# Side-chain replacements in a minibinder against KhpA

The target is KhpA, a bacterial RNA-binding protein, and the starting design is a helical minibinder of 80 residues. All structures and binding outcomes described here are computed, not measured.

Target sequence: MQAFLEYVVKGLVHHPEAITITPVEREGTTIYELRLHPEDVGKVIGRQGMTINAIRSLLVAGSAKKGLRCSLEIVEDKPAR

Starting design: SRETERKLKDVVKNLIAAVELIGVEISDEARSVIMNLYKAALKGKKSFLKKKAEVLKKYKPSYAKIIDVLIALLQRVLDQ

Structure prediction before any mutation:
């Protein structure tokens, strides 16, 4: 799951070196926390959230076939500049 | 340009591999959808790519998710 997310997200951004994806277990679900350069957030979210929702949907479909529960969240640790 | 065409081809090949890696099978119909978008991207105009994607999502809504991811990646290449 993480390799898929890394490929797709790194292909969308200007600063692929700033990407960190951290799996967090929560109530039987693995949540992939995505940290990225602030200027790239909009590139991953896309217009009206269409891009990030599409990524989530593919992740969910793949995880379901493997009997896993997964999700993706963008995490901001500090104010964007 | 030949470099742009190479990058577009790489996006298609790598996305297919990544989707299959997570266990989602890519049917012959899905491959046809992907190839139509690749051919649209080769024309170099983002507006044509976006229009083609909307048509494909209308007539083949089961592929909307992979279409959205693919066009985002292809548009990123075309912006370079």
């Amino acid at each position: 799951m993480q390799a898929f997310l890394e490929y797709v997200v790194k292909g969308l951004v200007h600063h692929p070196e700033a990407i960190t994806i951290t799996p967090v277990e929560r109530e039987g679900t693995t949540i992939y926390e995505l940290r990225l350069h602030p200027e790239d957030v909009g590139k991953v979210i896309g217009r009206q959230g269409m891009t990030i929702n599409a990524i989530r949907s593919l992740l969910v479909a793949g995880s379901a076939k493997k009997g896993l529960r997964c999700s993706l969240e963008i995490v901001e640790d500090k104010p964007a500049r | 340009s030949r470099e742009t065409e190479r990058k577009l081809k790489d996006v298609v090949k790598n996305l297919i591999a990544a989707v299959e890696l997570i266990g989602v099978e890519i049917s012959d119909e899905a491959r046809s959808v992907i190839m139509n978008l690749y051919k649209a991207a080769l024309k170099g105009k983002k507006s044509f790519l976006k229009k083609k994607a909307e048509v494909l999502k209308k007539y083949k809504p089961s592929y909307a998710k992979i279409i959205d991811v693919l066009i985002a990646l292809l548009q990123r290449v075309l912006d370079q």

The binder rests its first and fourth helices on a largely nonpolar, helical face of KhpA. From helix 1, Val11 and Asn14 meet the target's Tyr7, Ala18 lies against its Phe4, and Ile22 reaches its Met1, Phe4 and Gly62. Val24, in the following loop, touches target Ala61. From helix 4, Lys65 lies across the target's Ser57 and Leu58, Val69 sits among its Val8, Ala54, Ile55 and Leu58, and Leu73 and Arg76 meet its stretch from Gly11 to Val13. This is the initial working design, the one a variant has to beat, and every replacement is made in the binder.

1. Arg76→Phe, in helix 4, comes out behind in the prediction. The arginine rests against target Leu12 and donates a hydrogen bond to the backbone of target Val13. Phenylalanine cannot make that bond, a plausible cost, although its own placement is too uncertain to interpret.

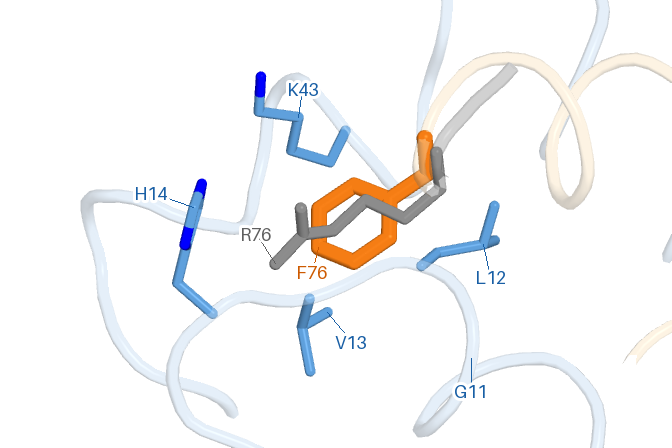
Arg76→Phe, with the old side chain in gray, the new one in orange, and target Gly11, Leu12, Val13, His14 and Lys43 in blue. Here and below, any dashes link polar atoms that lie close in one sampled model; a bond that most other predictions lack is treated as absent in the text.

2. Arg76→Leu is predicted to be strongly deleterious. Leucine cannot be placed reliably either. Neither an aromatic nor an aliphatic group substitutes for arginine, which suggests that its polar tip matters beside this target loop. Arg76 stays.

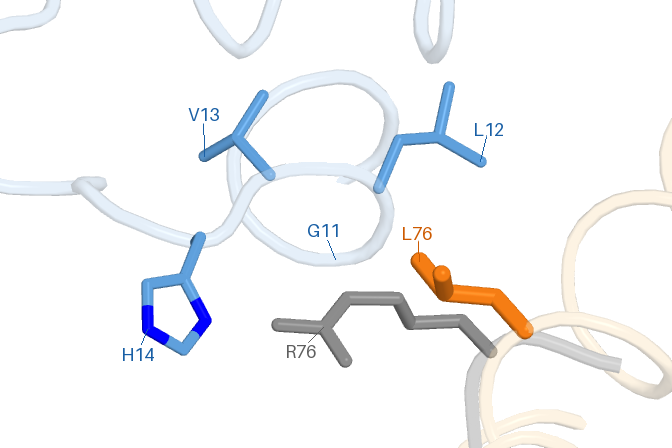
Arg76→Leu beside target Gly11, Leu12, Val13 and His14.

3. With Lys65→Pro, in helix 4, the modelled interface improves greatly. Proline keeps the lysine's contacts with target Ser57 and Leu58 and adds target Ala54, while binder Asp68 comes to rest on target Met50. A compact residue in place of a long, charged one may let the helices sit closer. Pro65 enters the working design.

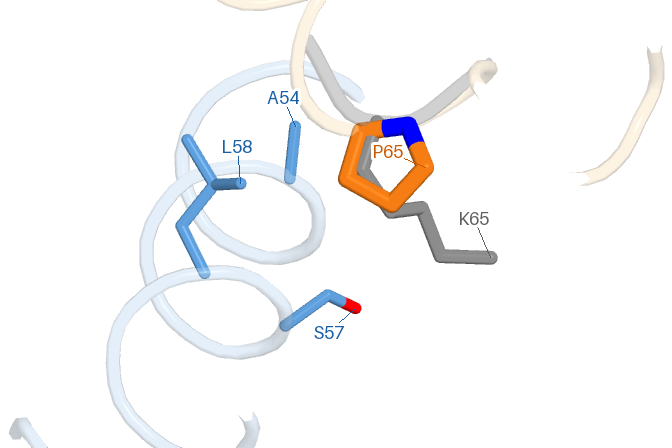
Lys65→Pro with target Ala54, Ser57 and Leu58.

4. Val24→Trp, in the loop after helix 1, is predicted to be deleterious. Like valine, tryptophan touches target Ala61, and it also lies against target Leu58 and hydrogen-bonds to that residue's backbone. These added contacts do not explain the setback; the large ring may be awkward for the loop to accommodate.

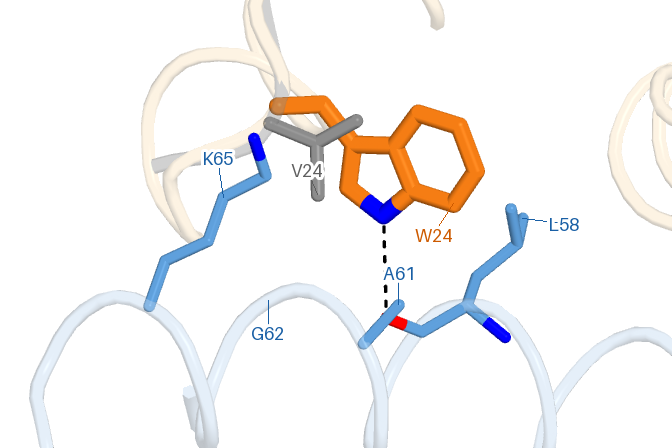
Val24→Trp near target Leu58, Ala61, Gly62 and Lys65.

5. Val11→Phe, in helix 1, falls far behind in the prediction. The backbone hydrogen bond to target Tyr7 survives, and the new ring leans on that tyrosine. Over in helix 4, however, binder Asp68 shifts from target Met50 to Ala54, and binder Arg76 loses a hydrogen bond it makes to target His14 in the working design. Bulk here may disturb how the whole binder sits.

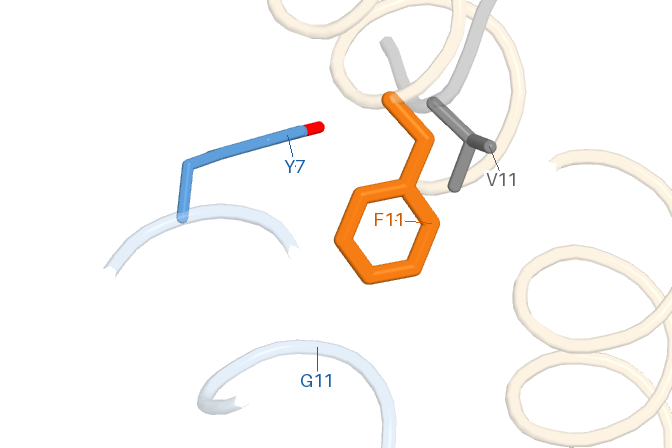
Val11→Phe beside target Tyr7 and Gly11.

6. With Val19→Tyr, also in helix 1, the modelled interface deteriorates. Valine only grazes target Phe4 and Leu58, whereas tyrosine presses on Leu58, as binder Ile66 now does too. Binder Val24 meanwhile loses target Ala61, so filling this space may displace the neighboring loop.

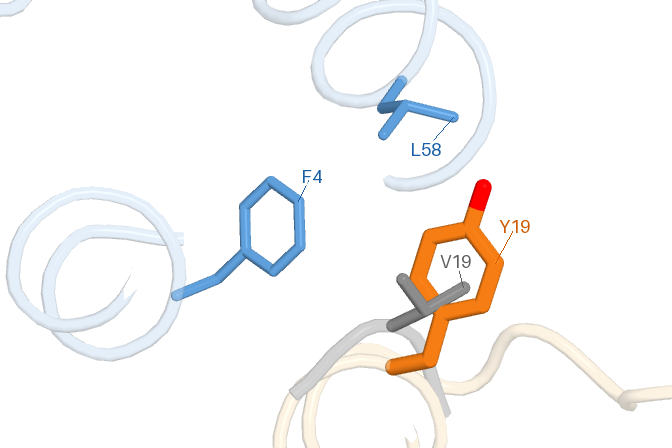
Val19→Tyr with target Phe4 and Leu58.

7. Pro65→Val is strongly deleterious in the prediction. Valine meets the same target residues as proline, Ala54, Ser57 and Leu58, though binder Asp68 leaves target Met50. So small a change in contacts hardly accounts for the result. Valine branches close to the backbone, a shape that may fit this helical position poorly.

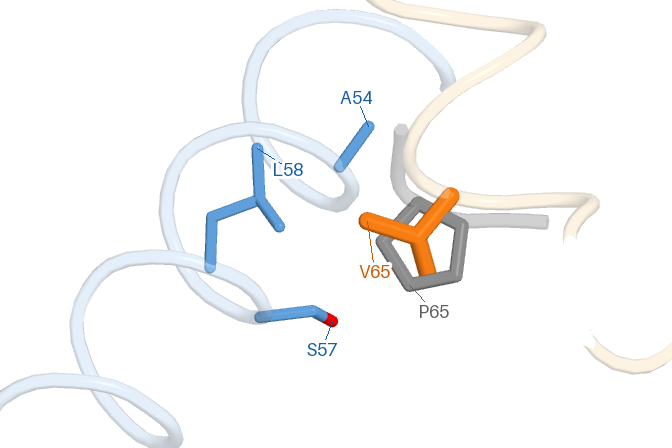
Pro65→Val against target Ala54, Ser57 and Leu58.

8. Leu21→Asp, late in helix 1, comes out ahead in the prediction. Leucine only brushes target Ala3 and Lys66, while aspartate gains a backbone hydrogen bond with Lys66. An acidic group probably suits this rim position near a lysine better than an underused hydrophobic one. The gain comes even though binder Asp68 loses target Met50, and Asp21 is carried forward.

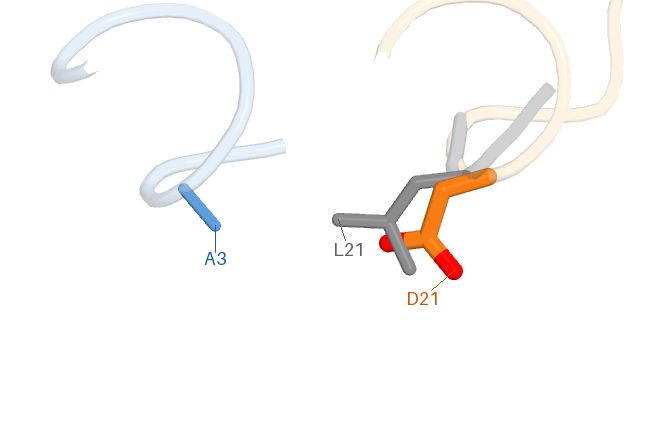
Leu21→Asp near target Ala3.

9. Asp10→Leu in helix 1 and Leu73→Phe in helix 4 together make the modelled interface deteriorate sharply. Position 10 gives up its faint touch on target Tyr7. Phe73 keeps target Gly11 and Leu12 and extends to Tyr7 and Val8, but binder Val11 loses its hydrogen bond to that tyrosine and binder Val69 loses target Val8. The ring may crowd its neighbors, although the two replacements cannot be judged separately.

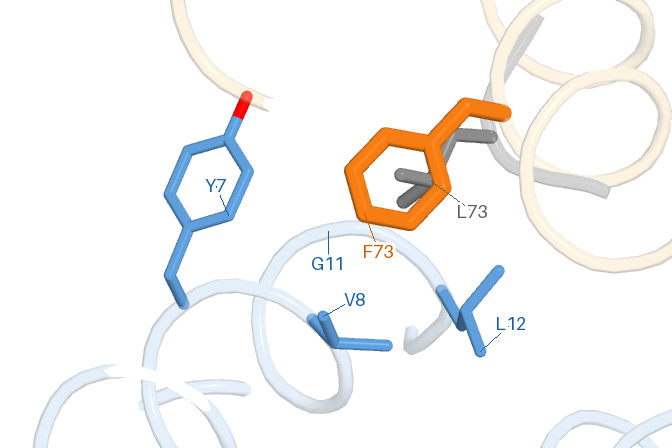
Leu73→Phe among target Tyr7, Val8, Gly11 and Leu12.

10. Leu15→Tyr in helix 1, paired with Asp68→Ile in helix 4, is predicted to be beneficial. Tyr15 retains the leucine's contact with target Tyr7 and adds target Val8. Ile68 settles on target Met50 and Ala54, a nonpolar patch that the charged aspartate only skims. Binder Lys50 also no longer sits close to the like charge of target Arg47. Either replacement could supply the gain, and both join the working design.

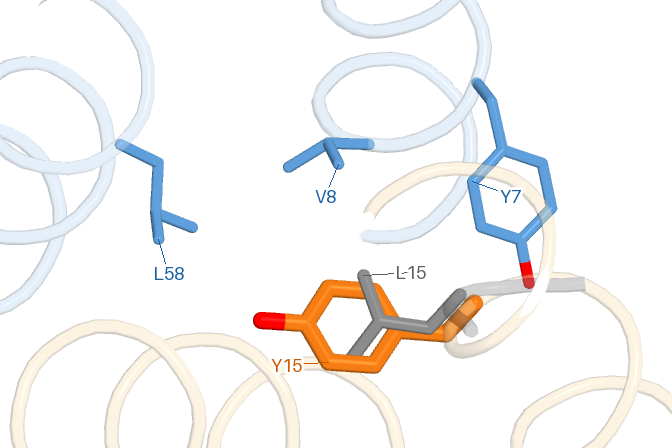
Leu15→Tyr with target Tyr7, Val8 and Leu58.

11. The Pro65→Trp variant comes out behind in the prediction. Tryptophan covers the same target trio of Ala54, Ser57 and Leu58, while binder Ile22 loses its contact with that leucine. The larger side chain finds no new partner and may hold the binder away from the target helix.

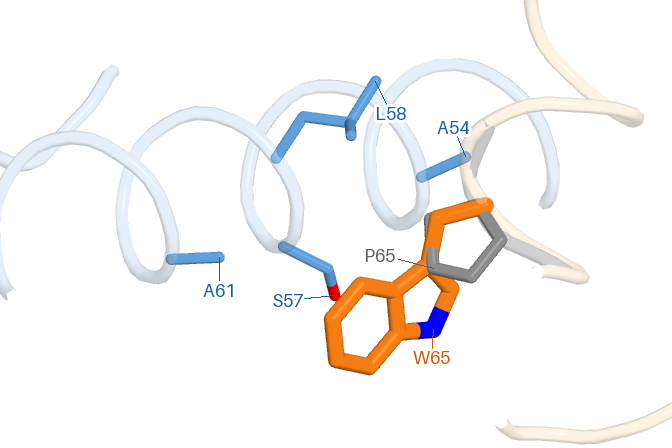
Pro65→Trp beside target Ala54, Ser57, Leu58 and Ala61.

12. Leu56→Ile, in helix 3, is predicted to be neutral. Leucine scarcely reaches target Met50, and isoleucine makes no lasting contact with the target. A conservative exchange at the margin apparently has little to act on, and the working design keeps Leu56.

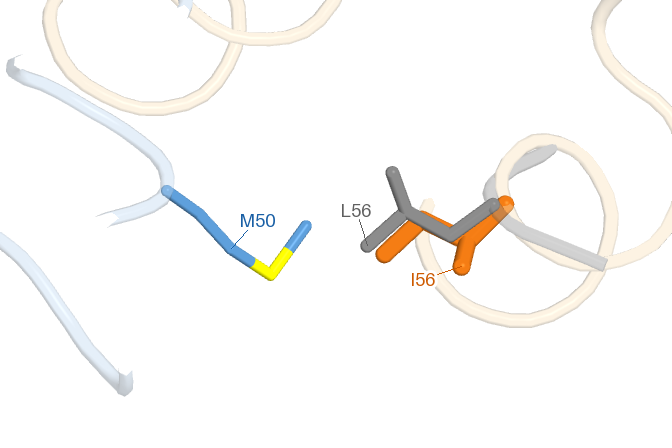
Leu56→Ile near target Met50.

13. When Leu56→Phe is combined with Ala72→Leu in helix 4, the modelled interface deteriorates. Phe56 finds no consistent target partner. Leu72 rests on target Thr51, which alanine hardly reaches, but binder Ala18 loses target Phe4 and binder Val69 loses target Ile55. The pair seems to trade central hydrophobic packing for a peripheral contact, and neither replacement can be singled out.

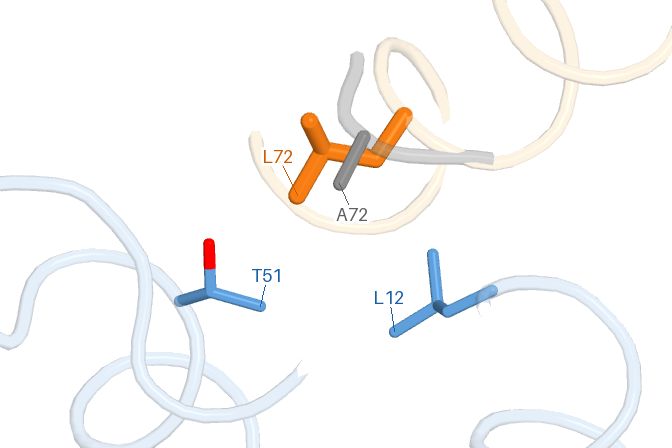
Ala72→Leu with target Leu12 and Thr51.

14. Pro65→Ala comes out about level in the prediction. Alanine holds target Ala54 and Leu58 but not Ser57, and binder Tyr15 slips off target Val8. That alanine does as well suggests that compactness matters more here than the proline ring itself. Pro65 remains.

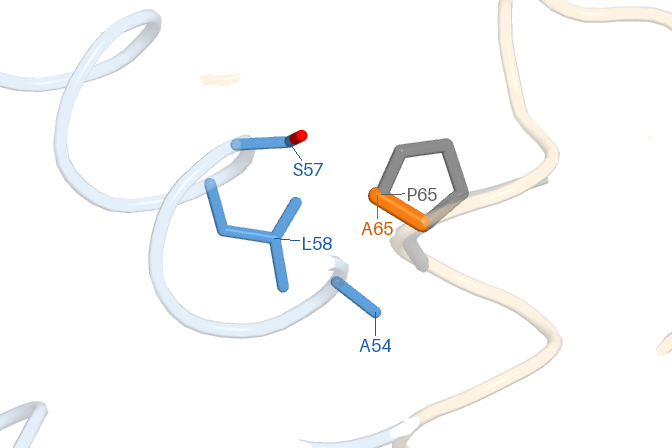
Pro65→Ala against target Ala54, Ser57 and Leu58.

15. The variant carrying Val11→Leu and Pro65→Arg is predicted to be deleterious. Leu11 preserves the backbone hydrogen bond to target Tyr7, and Arg65 keeps proline's partners while adding a hydrogen bond to target Ser57. Binder Tyr15 and Ala18 gain contacts with target Tyr7, though Tyr15 loses target Val8. The contacts give no clear cause; a long, charged residue at 65 may be unwelcome, as lysine seems to be, but Leu11 could contribute.

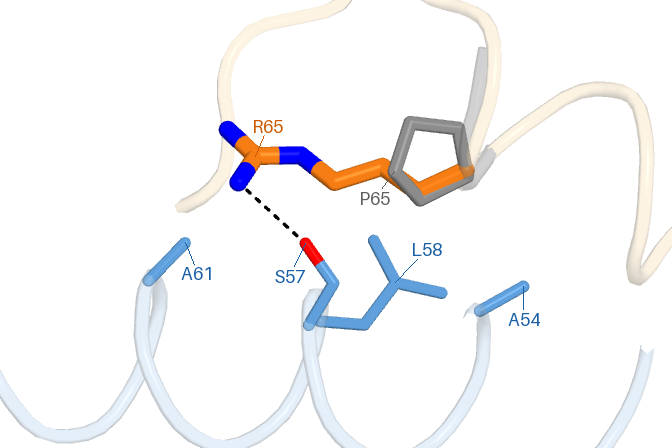
Pro65→Arg beside target Ala54, Ser57, Leu58 and Ala61.

16. Val24→Leu is neutral in the prediction. The longer loop residue reaches target Leu58 and Gly62 as well as Ala61, but binder Ile22 loses target Leu58 and binder Tyr15 loses target Val8. Gains and losses appear to cancel, and Val24 is retained.

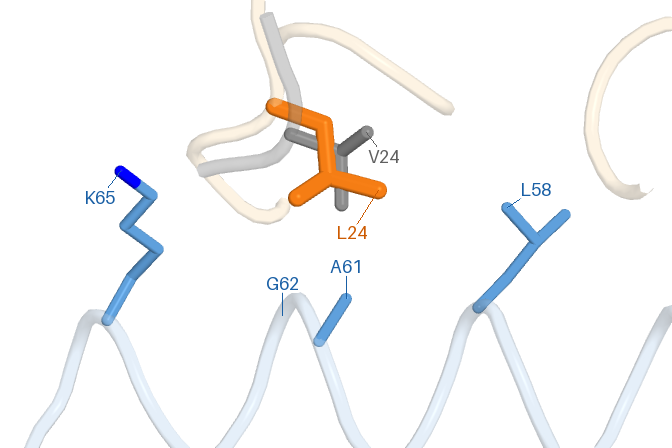
Val24→Leu near target Leu58, Ala61, Gly62 and Lys65.

17. With Ala18→Ser, in helix 1, the modelled interface neither improves nor deteriorates. Alanine lies against target Phe4, whereas serine only skims target Phe4 and Tyr7. The site seems to tolerate a small polar residue despite the looser contact. The working design keeps Ala18.

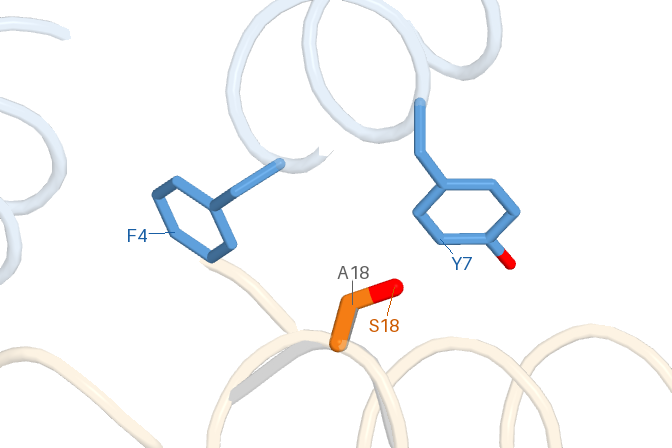
Ala18→Ser with target Phe4 and Tyr7.

18. Val19→Phe together with Arg76→Glu comes out far behind in the prediction. Phe19 reaches target Leu58, while binder Ile22 loses that leucine and binder Tyr15 loses target Val8. Glu76 stays on target Leu12 and forms a salt bridge with target Lys43, but gives up arginine's packing and hydrogen bond with target His14. Earlier variants suggest that both replacements may cost something, and the salt bridge does not rescue the pair.

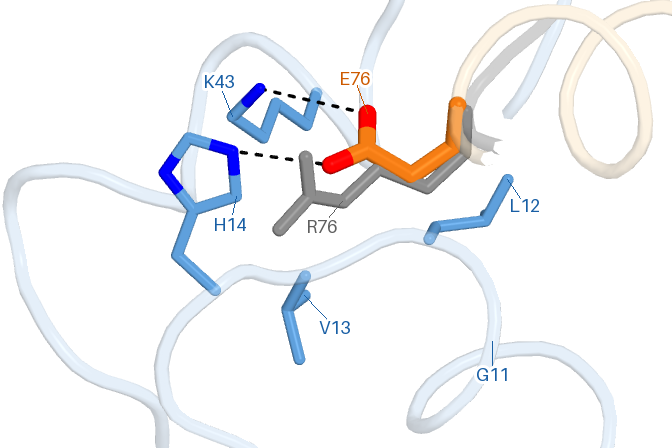
Arg76→Glu beside target Gly11, Leu12, Val13, His14 and Lys43.

19. Val19→Leu with Ile68→Leu is predicted to be deleterious. Leu19 engages target Phe4 and Leu58 more fully than valine, Leu68 keeps target Met50 and Ala54, and binder Leu73 gains target Val8. Once more, binder Tyr15 and Ile22 lose target Val8 and Leu58, respectively. A larger residue at 19 may compete with its neighbors, though the altered shape at 68 could also matter.

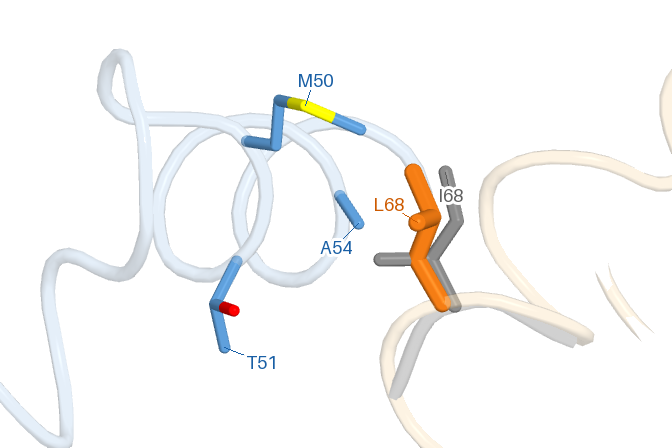
Ile68→Leu with target Met50, Thr51 and Ala54.

The best design overall is variant 10, which carries Leu15→Tyr, Leu21→Asp, Lys65→Pro and Asp68→Ile. It comes out far ahead of the start in the prediction, and its interface is modelled with confidence.

Final design: SRETERKLKDVVKNYIAAVEDIGVEISDEARSVIMNLYKAALKGKKSFLKKKAEVLKKYKPSYAPIIIVLIALLQRVLDQ

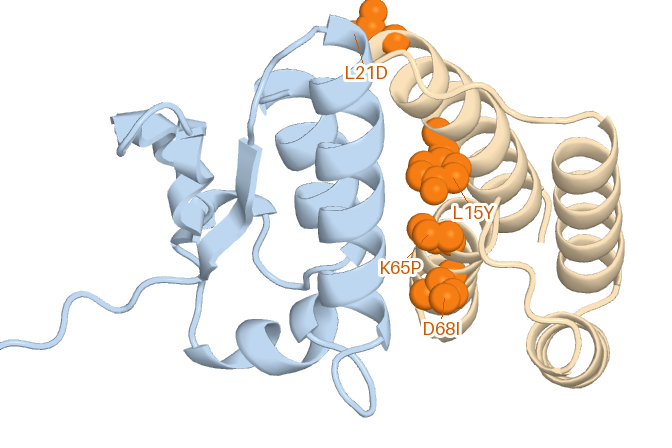
The final complex, with the target in pale blue, the binder in pale orange, and the side chains that differ from the start as orange spheres.

Against this face of KhpA, the predictions favor closely fitted, mostly nonpolar side chains on two helices. On helix 1, binder Val11, Asn14 and Tyr15 gather around target Tyr7, while a small residue at 18 and Ile22 face target Phe4. Aspartate is preferred to leucine at the rim position 21, and valine or leucine serves at loop position 24, over target Ala61.

On helix 4, the predictions favor proline or alanine at 65, against target Ala54 and Leu58, followed by the aliphatic Ile68, Val69 and Leu73, which span the surface from target Met50 to Leu12. The support for Ile68 and Tyr15 applies to them as a pair. Arginine is preferred at 76, where it can both lie on target Leu12 and hydrogen-bond to the adjoining loop.

The predictions argue against replacing Arg76 with a nonpolar residue, putting a long, bulky or β-branched side chain at 65, and introducing aromatic rings at 11, 19 or 24. On this surface, a larger side chain often gains a contact of its own while others are lost, so each replacement is best judged across the whole interface.